# Mutational analysis of an antibody Fv designed against ribosomal protein eL31

The target was eL31, a protein of the large ribosomal subunit, from Thermoprotei. The site spanned a helical surface and the adjoining strands, presenting aromatic side chains among charged and polar ones.

Target sequence: MPKEKKEMVYVIPLKRVYWGRRTNRAARAVKLVRQFVARHFGVEPEKVWISNEVNEYIWQFSIEKPPRRVKVYVVKDEEAGLVRVYLARKQD

Starting Fv: VH: EVQLVQSGAEVKKPGASVKVSCKASGYTFLKYHIHWVRQAPGQGLEWIGGILPLLDQAIYRRKFQGRVTMTADTSTSTVYMELSSLRSEDTAVYYCAREKSGYFDYWGQGTLVTVSS VL: DVQVTQSPSSLSASVGDRVTITCRSSQSIDPGFSISGLSWYLHKPGKAPQLLIYEASNRASGVPDRFSGSGSGTDFTLTISSLQPEDFATYYCMQIYLSYATFGQGTKVEIK

Predicted structure:
């Protein structure tokens, strides 16, 4: 059985949102982050909570121009039953 | 020109529910969390919870868990806060506020909710 | 849970006085991810709270130069260098940590 994760750092590629419609790229990028973390922590996407800092980072230029990647810090909140996603201090 | 415009004052009986609206304009609604903060008479500011409209993602202060629900309607750029099982100590002015990376930069005008028998 | 303690609870001052308000957080907030510093708000009866300082030391747009913030870690200070008639209000510090917001209990600044 896989060992349960408590906290992790990921660099999540977002470039595939550029393969679809331009008008909702930033929204799709945030959802991609949620799906990525859900997959890697083995939880339902509804259990993945995205911090405001991550959302703002992805939307920072426009709805059509999300960054090509985002570095996140992910922490399991056992009491709330959630996996929380924060923006890492340095993005590189 | 960022504006948060709240619904009008409410008078309720104990045990009832109240639903306060907060209509956002002048910015990209899906980009920011909206929070709710109240001030009871003679008291300080008290955070209730917040919601990210994009994901319909809400978090509540533990004190309010089970009595508060926050929802968003992206088609009207409006956030709602519903507080149930009202008590007299819930009498307060309720504010919505936009969070920008850990601080509240714009606030609604406030909604007075009075709970009296 | 983060606790935010604000001091003093109230003070009396005259126009032109230098006023200092302190805020202490129970949580030092640098575990390797991006975290906002402490913010300060002004609140007058019948009006919405107004952001004064964000990220400990940055003045919000339209806030006069007499307002300044400082501090880091757990200890933070709001200074009003020369109090004006419109500055008599209640001041709050606030911190968001792990998505939970916590306000200090407030400092009422009254005219002497």
């Amino acid at each position: 059985m896989p060992k349960e994760k408590k906290e992790m750092v990921y660099v999540i590629p977002l470039k595939r949102v550029y393969w679809g419609r331009r008008t909702n790229r930033a929204a799709r990028a945030v959802k991609l982050v949620r799906q990525f973390v859900a997959r890697h922590f083995g939880v339902e996407p509804e259990k993945v909570w995205i911090s405001n800092e991550v959302n703002e980072y992805i939307w920072q230029f426009s709805i059509e121009k999300p960054p090509r990647r985002v570095k996140v810090y992910v922490v399991k909140d056992e009491e709330a039953g959630l996996v929380r996603v924060y923006l890492a201090r340095k993005q590189d | 020109e960022v504006q948060l415009v709240q619904s009008g004052a409410e008078v309720k009986k104990p045990g009832a529910s109240v639903k306060v609206s907060c209509k956002a304009s002048g910015y990209t609604f899906l980009k920011y969390h909206i929070h709710w903060v109240r001030q009871a008479p003679g008291q300080g500011l008290e955070w209730i919870g917040g919601i990210l409209p994009l994901l319909d993602q809400a978090i509540y202060r533990r004190k309010f868990q089970g009595r508060v629900t926050m929802t968003a309607d992206t088609s009207t750029s409006t956030v709602y806060m519903e507080l149930s099982s009202l008590r007299s100590e819930d009498t307060a002015v309720y504010y919505c506020a936009r969070e920008k990376s850990g601080y509240f930069d714009y606030w609604g005008q406030g909604t007075l909710v009075t709970v009296s028998s | 849970d983060v606790q935010v303690t604000q001091s003093p609870s109230s003070l009396s001052a005259s126009v032109g006085d230098r006023v200092t308000i302190t805020c202490r957080s129970s949580q030092s907030i640098d575990p390797g991810f991006s975290i906002s510093g402490l913010s300060w708000y002004l609140h007058k009866p019948g009006k919405a709270p107004q952001l004064l300082i964000y990220e400990a030391s940055n003045r919000a747009s339209g806030v006069p130069d007499r307002f300044s913030g400082s501090g880091s870690g757990t200890d933070f200070t709001l200074t009003i260098s020369s109090l004006q008639p419109e500055d008599f209000a209640t001041y709050y510090c606030m911190q968001i940590y792990l998505s939970y917001a916590t306000f200090g209990q407030g400092t009422k600044v009254e005219i002497k």

All structures and binding effects described here were computed, not measured. Residues are numbered sequentially along each chain, without an antibody numbering scheme, and Fv residues are marked heavy or light.

In the starting model, CDR-H1 and CDR-H3 lay along the target helix bearing N52, N55, E56 and W59. CDR-H2 covered the target helix running through A27, V30, K31 and R34, together with strand residues W49 and I50. The light chain met target W49, Y73, Y86 and L87. Each design was made from, and compared with, the best design so far, and mutations were carried forward only where stated.

## 1. Heavy S101L

The heavy S101L variant was predicted to bind worse than the starting design. In CDR-H3, the serine had hydrogen-bonded to target E56 through both backbone and side chain. The variant could not be placed reliably, but leucine lacks a hydroxyl and probably suited this acidic neighbor poorly.

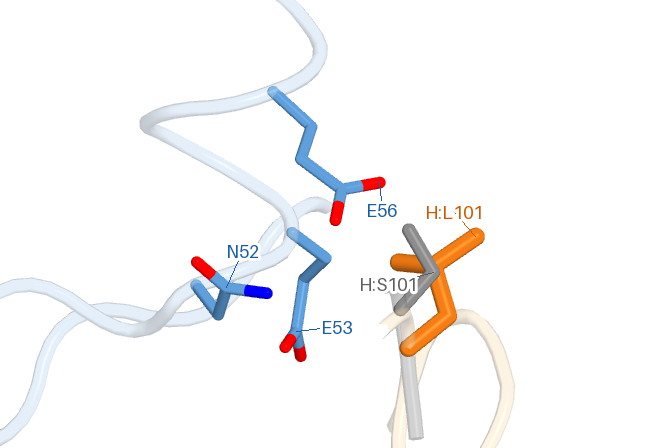
Heavy S101L beside target N52, E53 and E56, with the old side chain in gray, the new one in orange and target residues in blue. In every panel, a dashed line is a polar contact in that particular model; the text follows the consensus of the predictions, so the two can differ.

## 2. Light G32D + F33Y

Judged against the starting design, light G32D + F33Y conferred improved predicted binding, and both mutations were carried forward. In CDR-L1, light G32 had only grazed target R89, whereas the aspartate rested against target Y73. The ring at light 33 kept target Y73, exchanged Y86 for V75 and gained a hydrogen bond to E7. Light S34 also reached target E53, while heavy Q57 lost its packing against target I50. The loop appeared better seated, although neither mutation could be credited alone.

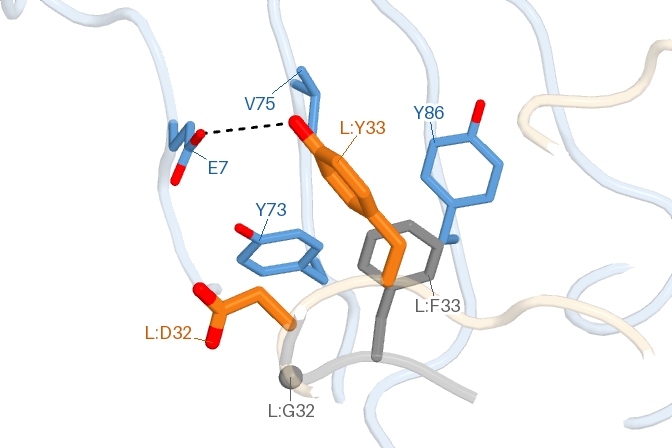
Light G32D + F33Y with target E7, Y73, V75 and Y86, the previous binder superposed on the new pose.

## 3. Heavy L54I + light S99F

The computed effect of heavy L54I + light S99F was to reduce binding greatly. Heavy L54 in CDR-H2 had contacted target A27 and V30, and light S99 in CDR-L3 had lain against target W49. No dependable model emerged. Either altered branching against the helix or a bulky ring beside the tryptophan could have been responsible.

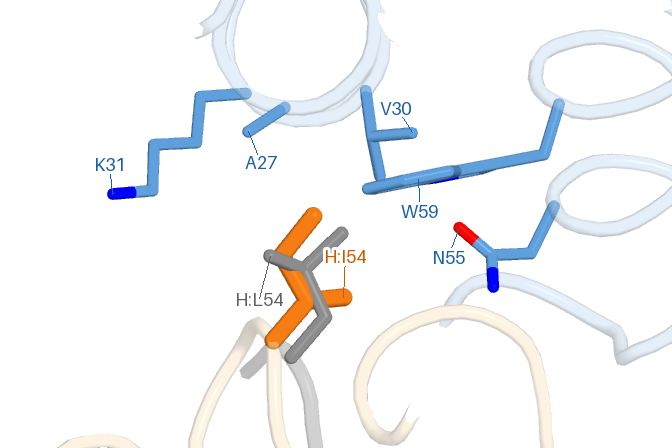
Heavy L54I with target A27, V30, K31, N55 and W59.

## 4. Heavy K100F + light P31T

The heavy K100F + light P31T mutations left predicted affinity about the same and were not retained. Like the lysine before it, the CDR-H3 phenylalanine only skimmed target N52 and E56. In CDR-L1, a marginal contact between the proline and target R89 became a backbone hydrogen bond from the threonine. The light S36 backbone also bonded to target R89, and heavy Q57 again packed against target I50, yet these additions brought no evident benefit.

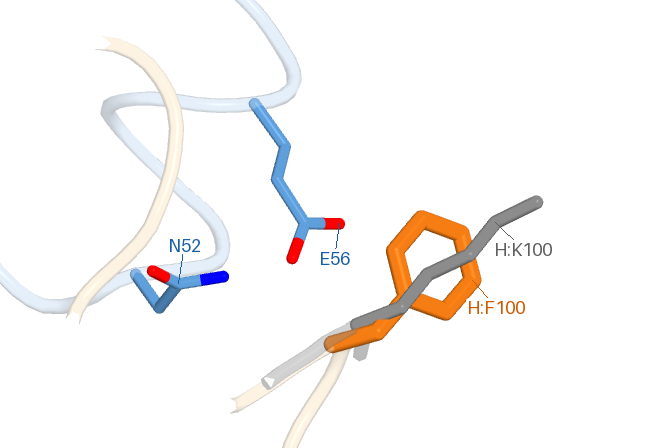
Heavy K100F with target N52 and E56.

## 5. Light Y33R + Y100R

The light Y33R + Y100R variant was expected to bind worse than the best design so far. Light Y33 had hydrogen-bonded to target E7 and packed against Y73 and V75, whereas arginine scarcely reached Y73. Light S34 also left target E53. In CDR-L3, light Y100 had brushed target R84; its replacement formed a salt bridge with target D77 but brought positive charge close to R84. Lost aromatic packing, repulsion or both may have outweighed the salt bridge.

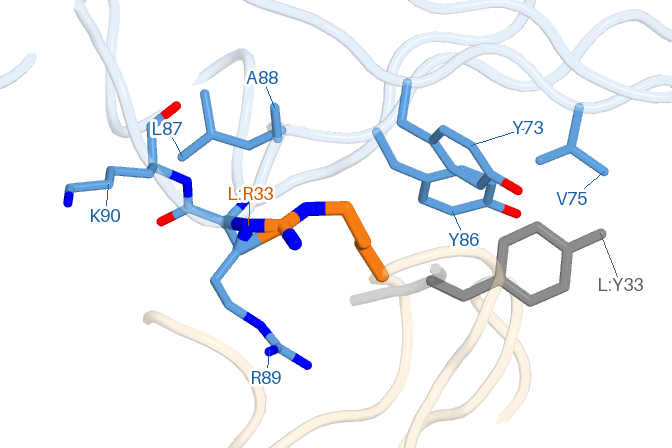
Light Y33R with target residues including Y73, V75, Y86 and R89.

## 6. Light L98I

Relative to the best design so far, light L98I conferred diminished predicted binding. This CDR-L3 leucine had rested on target Y86, and the variant's pose was uncertain. Because isoleucine preserves size and hydrophobicity, the loss pointed to side-chain shape.

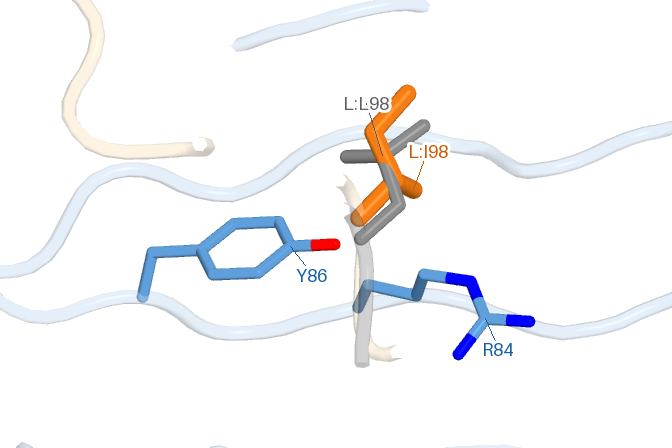
Light L98I with target R84 and Y86.

## 7. Heavy Y32G

The effect of heavy Y32G was to reduce modelled binding. The CDR-H1 tyrosine had packed against target E56, whereas glycine made only glancing contact with target N52 and N55. Target E56 also lost its packing with heavy K31 and its hydrogen bond to the heavy S101 backbone, suggesting that the ring helped organize both loops. A new backbone hydrogen bond from light P31 to target R89 did not compensate.

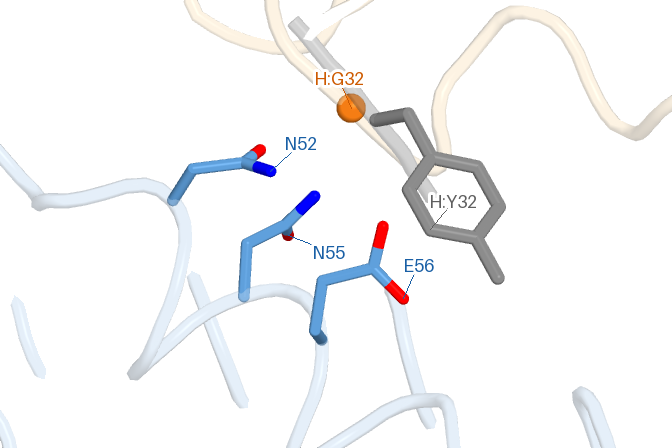
Heavy Y32G with target N52, N55 and E56.

## 8. Heavy L55I

The heavy L55I mutation severely compromised predicted affinity. The CDR-H2 leucine had been seated against target K31, R34 and I50, and no reliable pose was obtained for isoleucine. Moving the branch closer to the backbone may have strained the loop or withdrawn nonpolar bulk from the target surface.

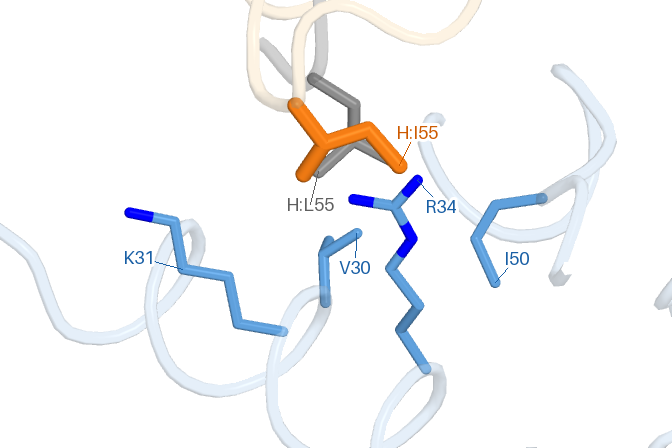
Heavy L55I with target V30, K31, R34 and I50.

## 9. Heavy K31L + I59P

For heavy K31L + I59P, the prediction was much weaker binding. Heavy K31 in CDR-H1 had lain across target E56 and W59, its backbone bonded to target N55, while heavy I59 in CDR-H2 had hardly reached target W49 and R84. The variant could not be positioned with confidence. Loss of a positive charge near target E56 and backbone distortion by proline were both plausible causes.

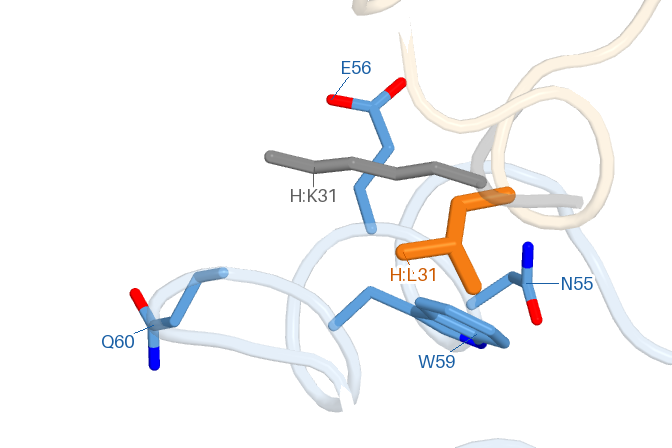
Heavy K31L with target N55, E56, W59 and Q60, the variant superposed on the earlier design's pose.

## 10. Light L98G

Compared with the best design so far, light L98G gave weaker computed binding. Packing against target Y86 disappeared, although backbone hydrogen bonds formed from the glycine to target R84 and from light P31 to target R89. Together with design 6, this suggested that both the bulk and the shape of leucine mattered here.

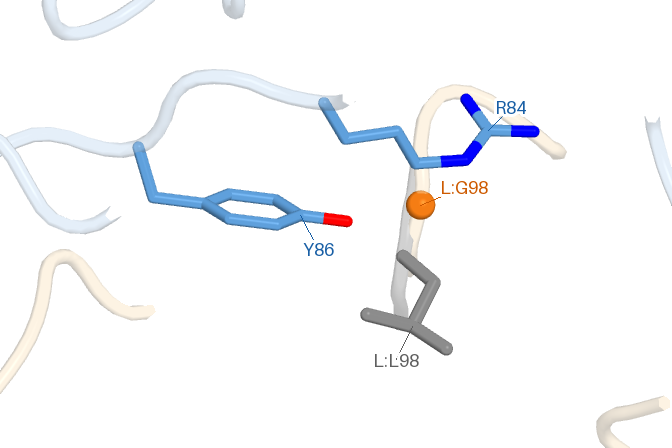
Light L98G with target R84 and Y86.

## 11. Heavy Y32I + light S34Q

The predicted consequence of heavy Y32I + light S34Q was a large reduction in binding. Heavy Y32 had contacted target E56, and light S34 in CDR-L1 had contacted target E53; the new contacts could not be assigned. Removal of the ring may have contributed, as in design 7, but so may crowding by the longer glutamine.

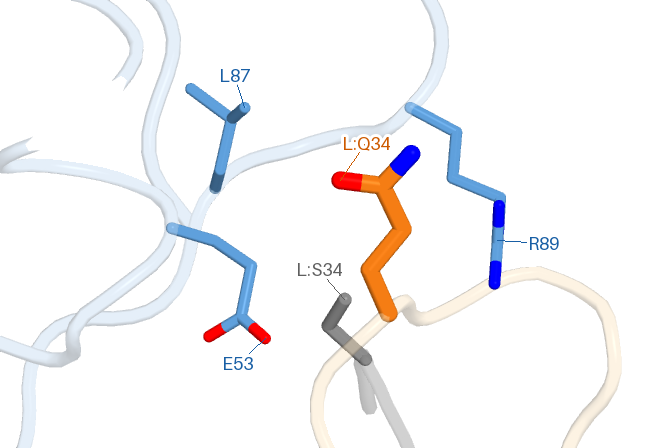
Light S34Q with target E53, L87 and R89.

## 12. Heavy Y32K + light Y33M

The heavy Y32K + light Y33M mutations sharply lowered expected affinity. They removed the heavy-chain ring beside target E56 and the light-chain ring that had engaged target E7, Y73 and V75, and no trustworthy pose resulted. Lysine can pair with glutamate, but any such attraction apparently failed to offset replacing both rings with flexible chains.

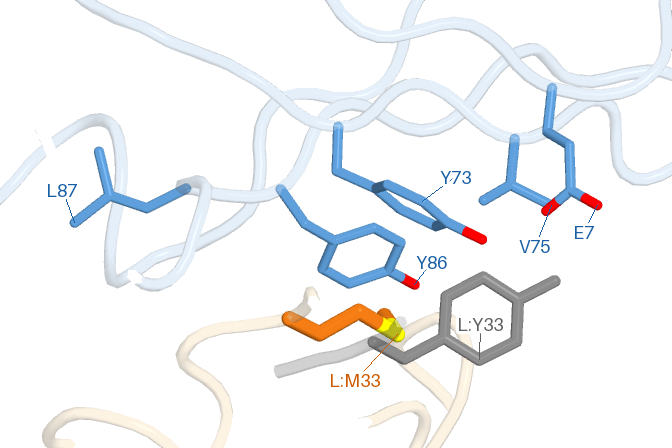
Light Y33M with target E7, Y73, V75, Y86 and L87.

## 13. Heavy L30I

The heavy L30I variant was predicted to bind far worse. In CDR-H1, the leucine had packed against target W59 while its backbone hydrogen-bonded to target N55. The variant's placement was unresolved, but a β-branched side chain could have disturbed both the packing and the local backbone.

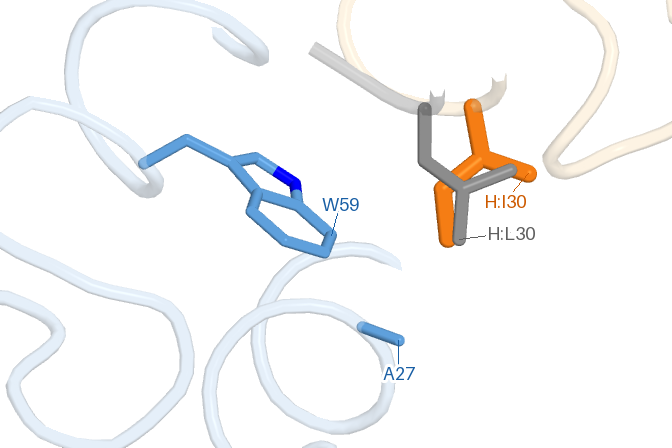
Heavy L30I with target A27 and W59.

## 14. Light S34P

Judged against the best design so far, light S34P conferred diminished modelled binding. The serine had rested against target E53, and the variant yielded no convincing pose. Proline restricts the backbone and has no amide hydrogen, which may have mattered at a position whose backbone had bonded to that of target L87 in the starting model.

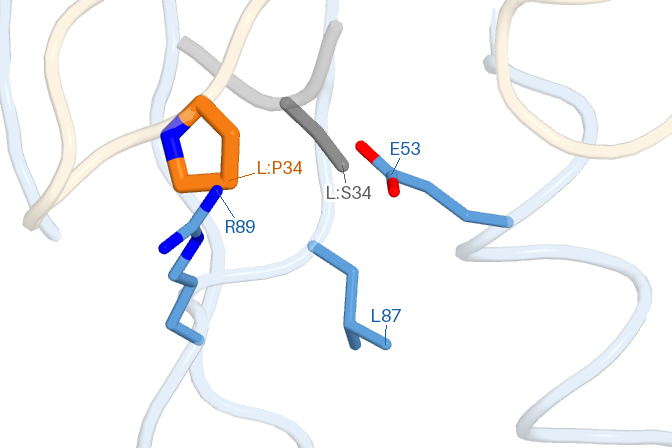
Light S34P with target E53, L87 and R89.

## 15. Heavy L55F

The computed effect of heavy L55F was to improve binding greatly, and the mutation was carried forward. Leucine had contacted target K31, R34 and I50, whereas phenylalanine lay against V30, K31 and R34. Unlike isoleucine, it extends a broad, flat surface away from the backbone, which probably suited the valine and the aliphatic stems of the basic residues.

The surrounding contacts also shifted. Heavy L52 moved from target N55 to W49, and heavy Q57 transferred its hydrogen bond from the backbone of target I50 to that of E46. Light S99 gained a hydrogen bond to target W49, while heavy H33 lost its side-chain bond to target N52.

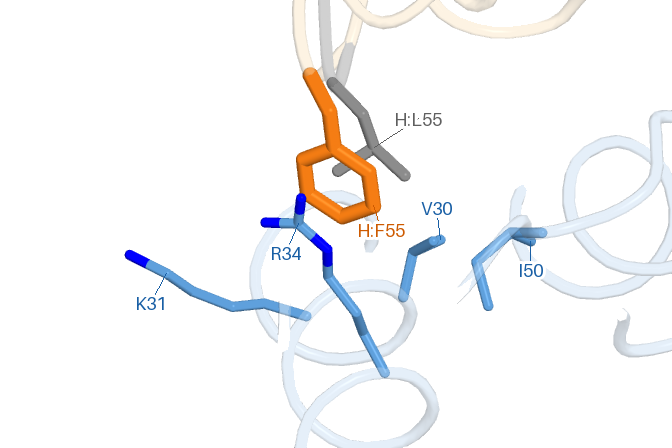
Heavy L55F with target V30, K31, R34 and I50.

## 16. Heavy L52A

The heavy L52A mutation boosted predicted affinity and was carried forward. Alanine preserved the leucine's contact with target W49, while heavy F55 gained packing against target I50 and heavy Q57 formed a hydrogen bond to target R34. The smaller side chain may have let its CDR-H2 neighbors settle closer to the target.

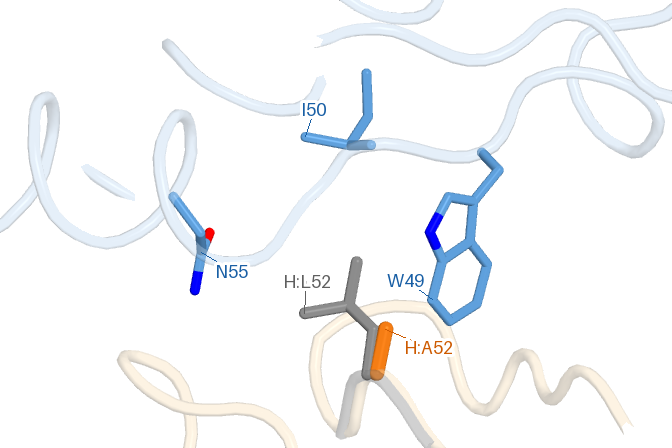
Heavy L52A with target W49, I50 and N55.

## 17. Light S99M

For light S99M, the prediction was weaker binding. The serine had packed against target W49 and hydrogen-bonded to both W49 and Y86, whereas methionine lay against target R84. The backbone hydrogen bond of light L98 likewise moved from target Y86 to R84. A small polar residue seemed better suited here, consistent with design 3, although that design had included a second mutation.

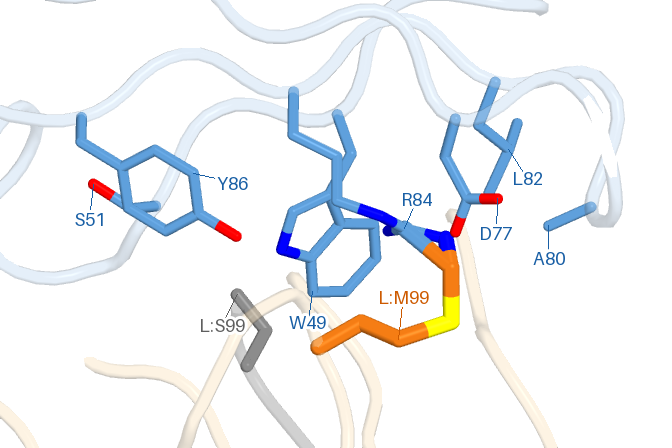
Light S99M with target residues including W49, L82, R84 and Y86.

## 18. Light Y33F

Relative to the best design so far, light Y33F conferred essentially no change in predicted binding and was not retained. Both rings packed against target V9, Y73 and A88, with a backbone hydrogen bond to target R89. The tyrosine no longer bonded to target E7 at this stage, so its hydroxyl appeared dispensable. Because the background had changed, this did not settle which mutation had helped in design 2.

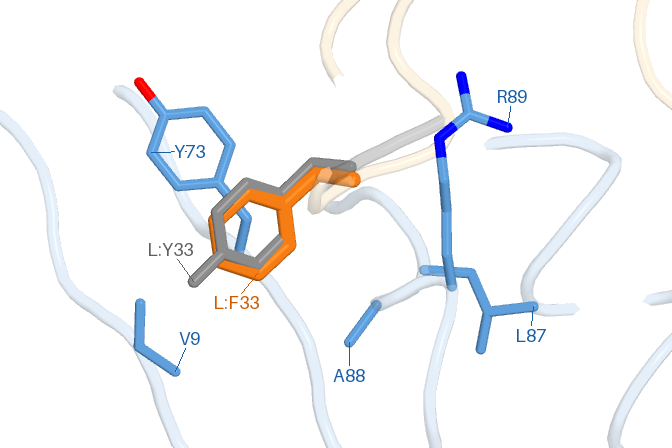
Light Y33F with target V9, Y73, L87, A88 and R89.

## Final design and interface preferences

Design 16 was the best overall. It combined light G32D + F33Y with heavy L52A + L55F and was predicted to bind far better than the starting Fv, through a confidently modelled interface.

Final Fv: VH: EVQLVQSGAEVKKPGASVKVSCKASGYTFLKYHIHWVRQAPGQGLEWIGGIAPLFDQAIYRRKFQGRVTMTADTSTSTVYMELSSLRSEDTAVYYCAREKSGYFDYWGQGTLVTVSS VL: DVQVTQSPSSLSASVGDRVTITCRSSQSIDPDYSISGLSWYLHKPGKAPQLLIYEASNRASGVPDRFSGSGSGTDFTLTISSLQPEDFATYYCMQIYLSYATFGQGTKVEIK

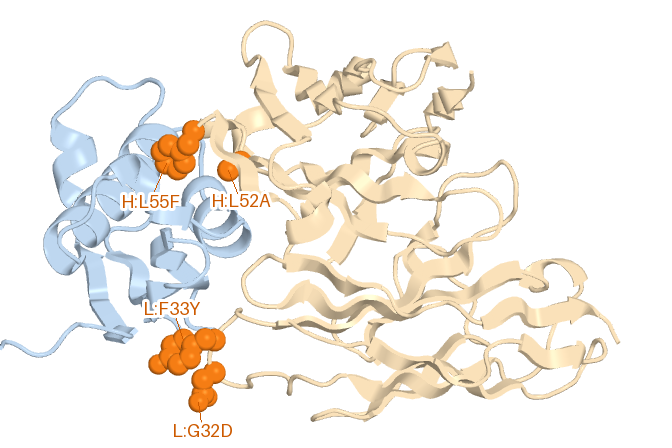
The final complex, with the target in pale blue, the binder in pale orange and side chains that differ from the start as orange spheres.

On the heavy chain, the predictions favored phenylalanine at position 55, against target V30, K31, R34 and I50, accompanied by a small residue at heavy 52 beside target W49. They also favored keeping heavy L30 on target W59, and the ring of heavy Y32 and the hydroxyl of heavy S101 at target E56. Heavy H33 and Q57 hydrogen-bonded to the target backbone in the final model but were never varied.

On the light chain, the predictions favored leucine at position 98 against target Y86 and a small hydrogen-bonding residue at light 99 beside target W49 and Y86. In CDR-L1, whose backbone bonded to target L87 and R89, they supported aspartate at light 32, tyrosine or phenylalanine at light 33 and serine at light 34, although much of that evidence came from paired mutations.

The predictions disfavored isoleucine in place of leucine at heavy 30, heavy 55 and light 98, glycine at heavy 32 and light 98, and proline at light 34. They also argued against replacing the hydrogen-bonding serines at heavy 101 and light 99 with larger nonpolar residues.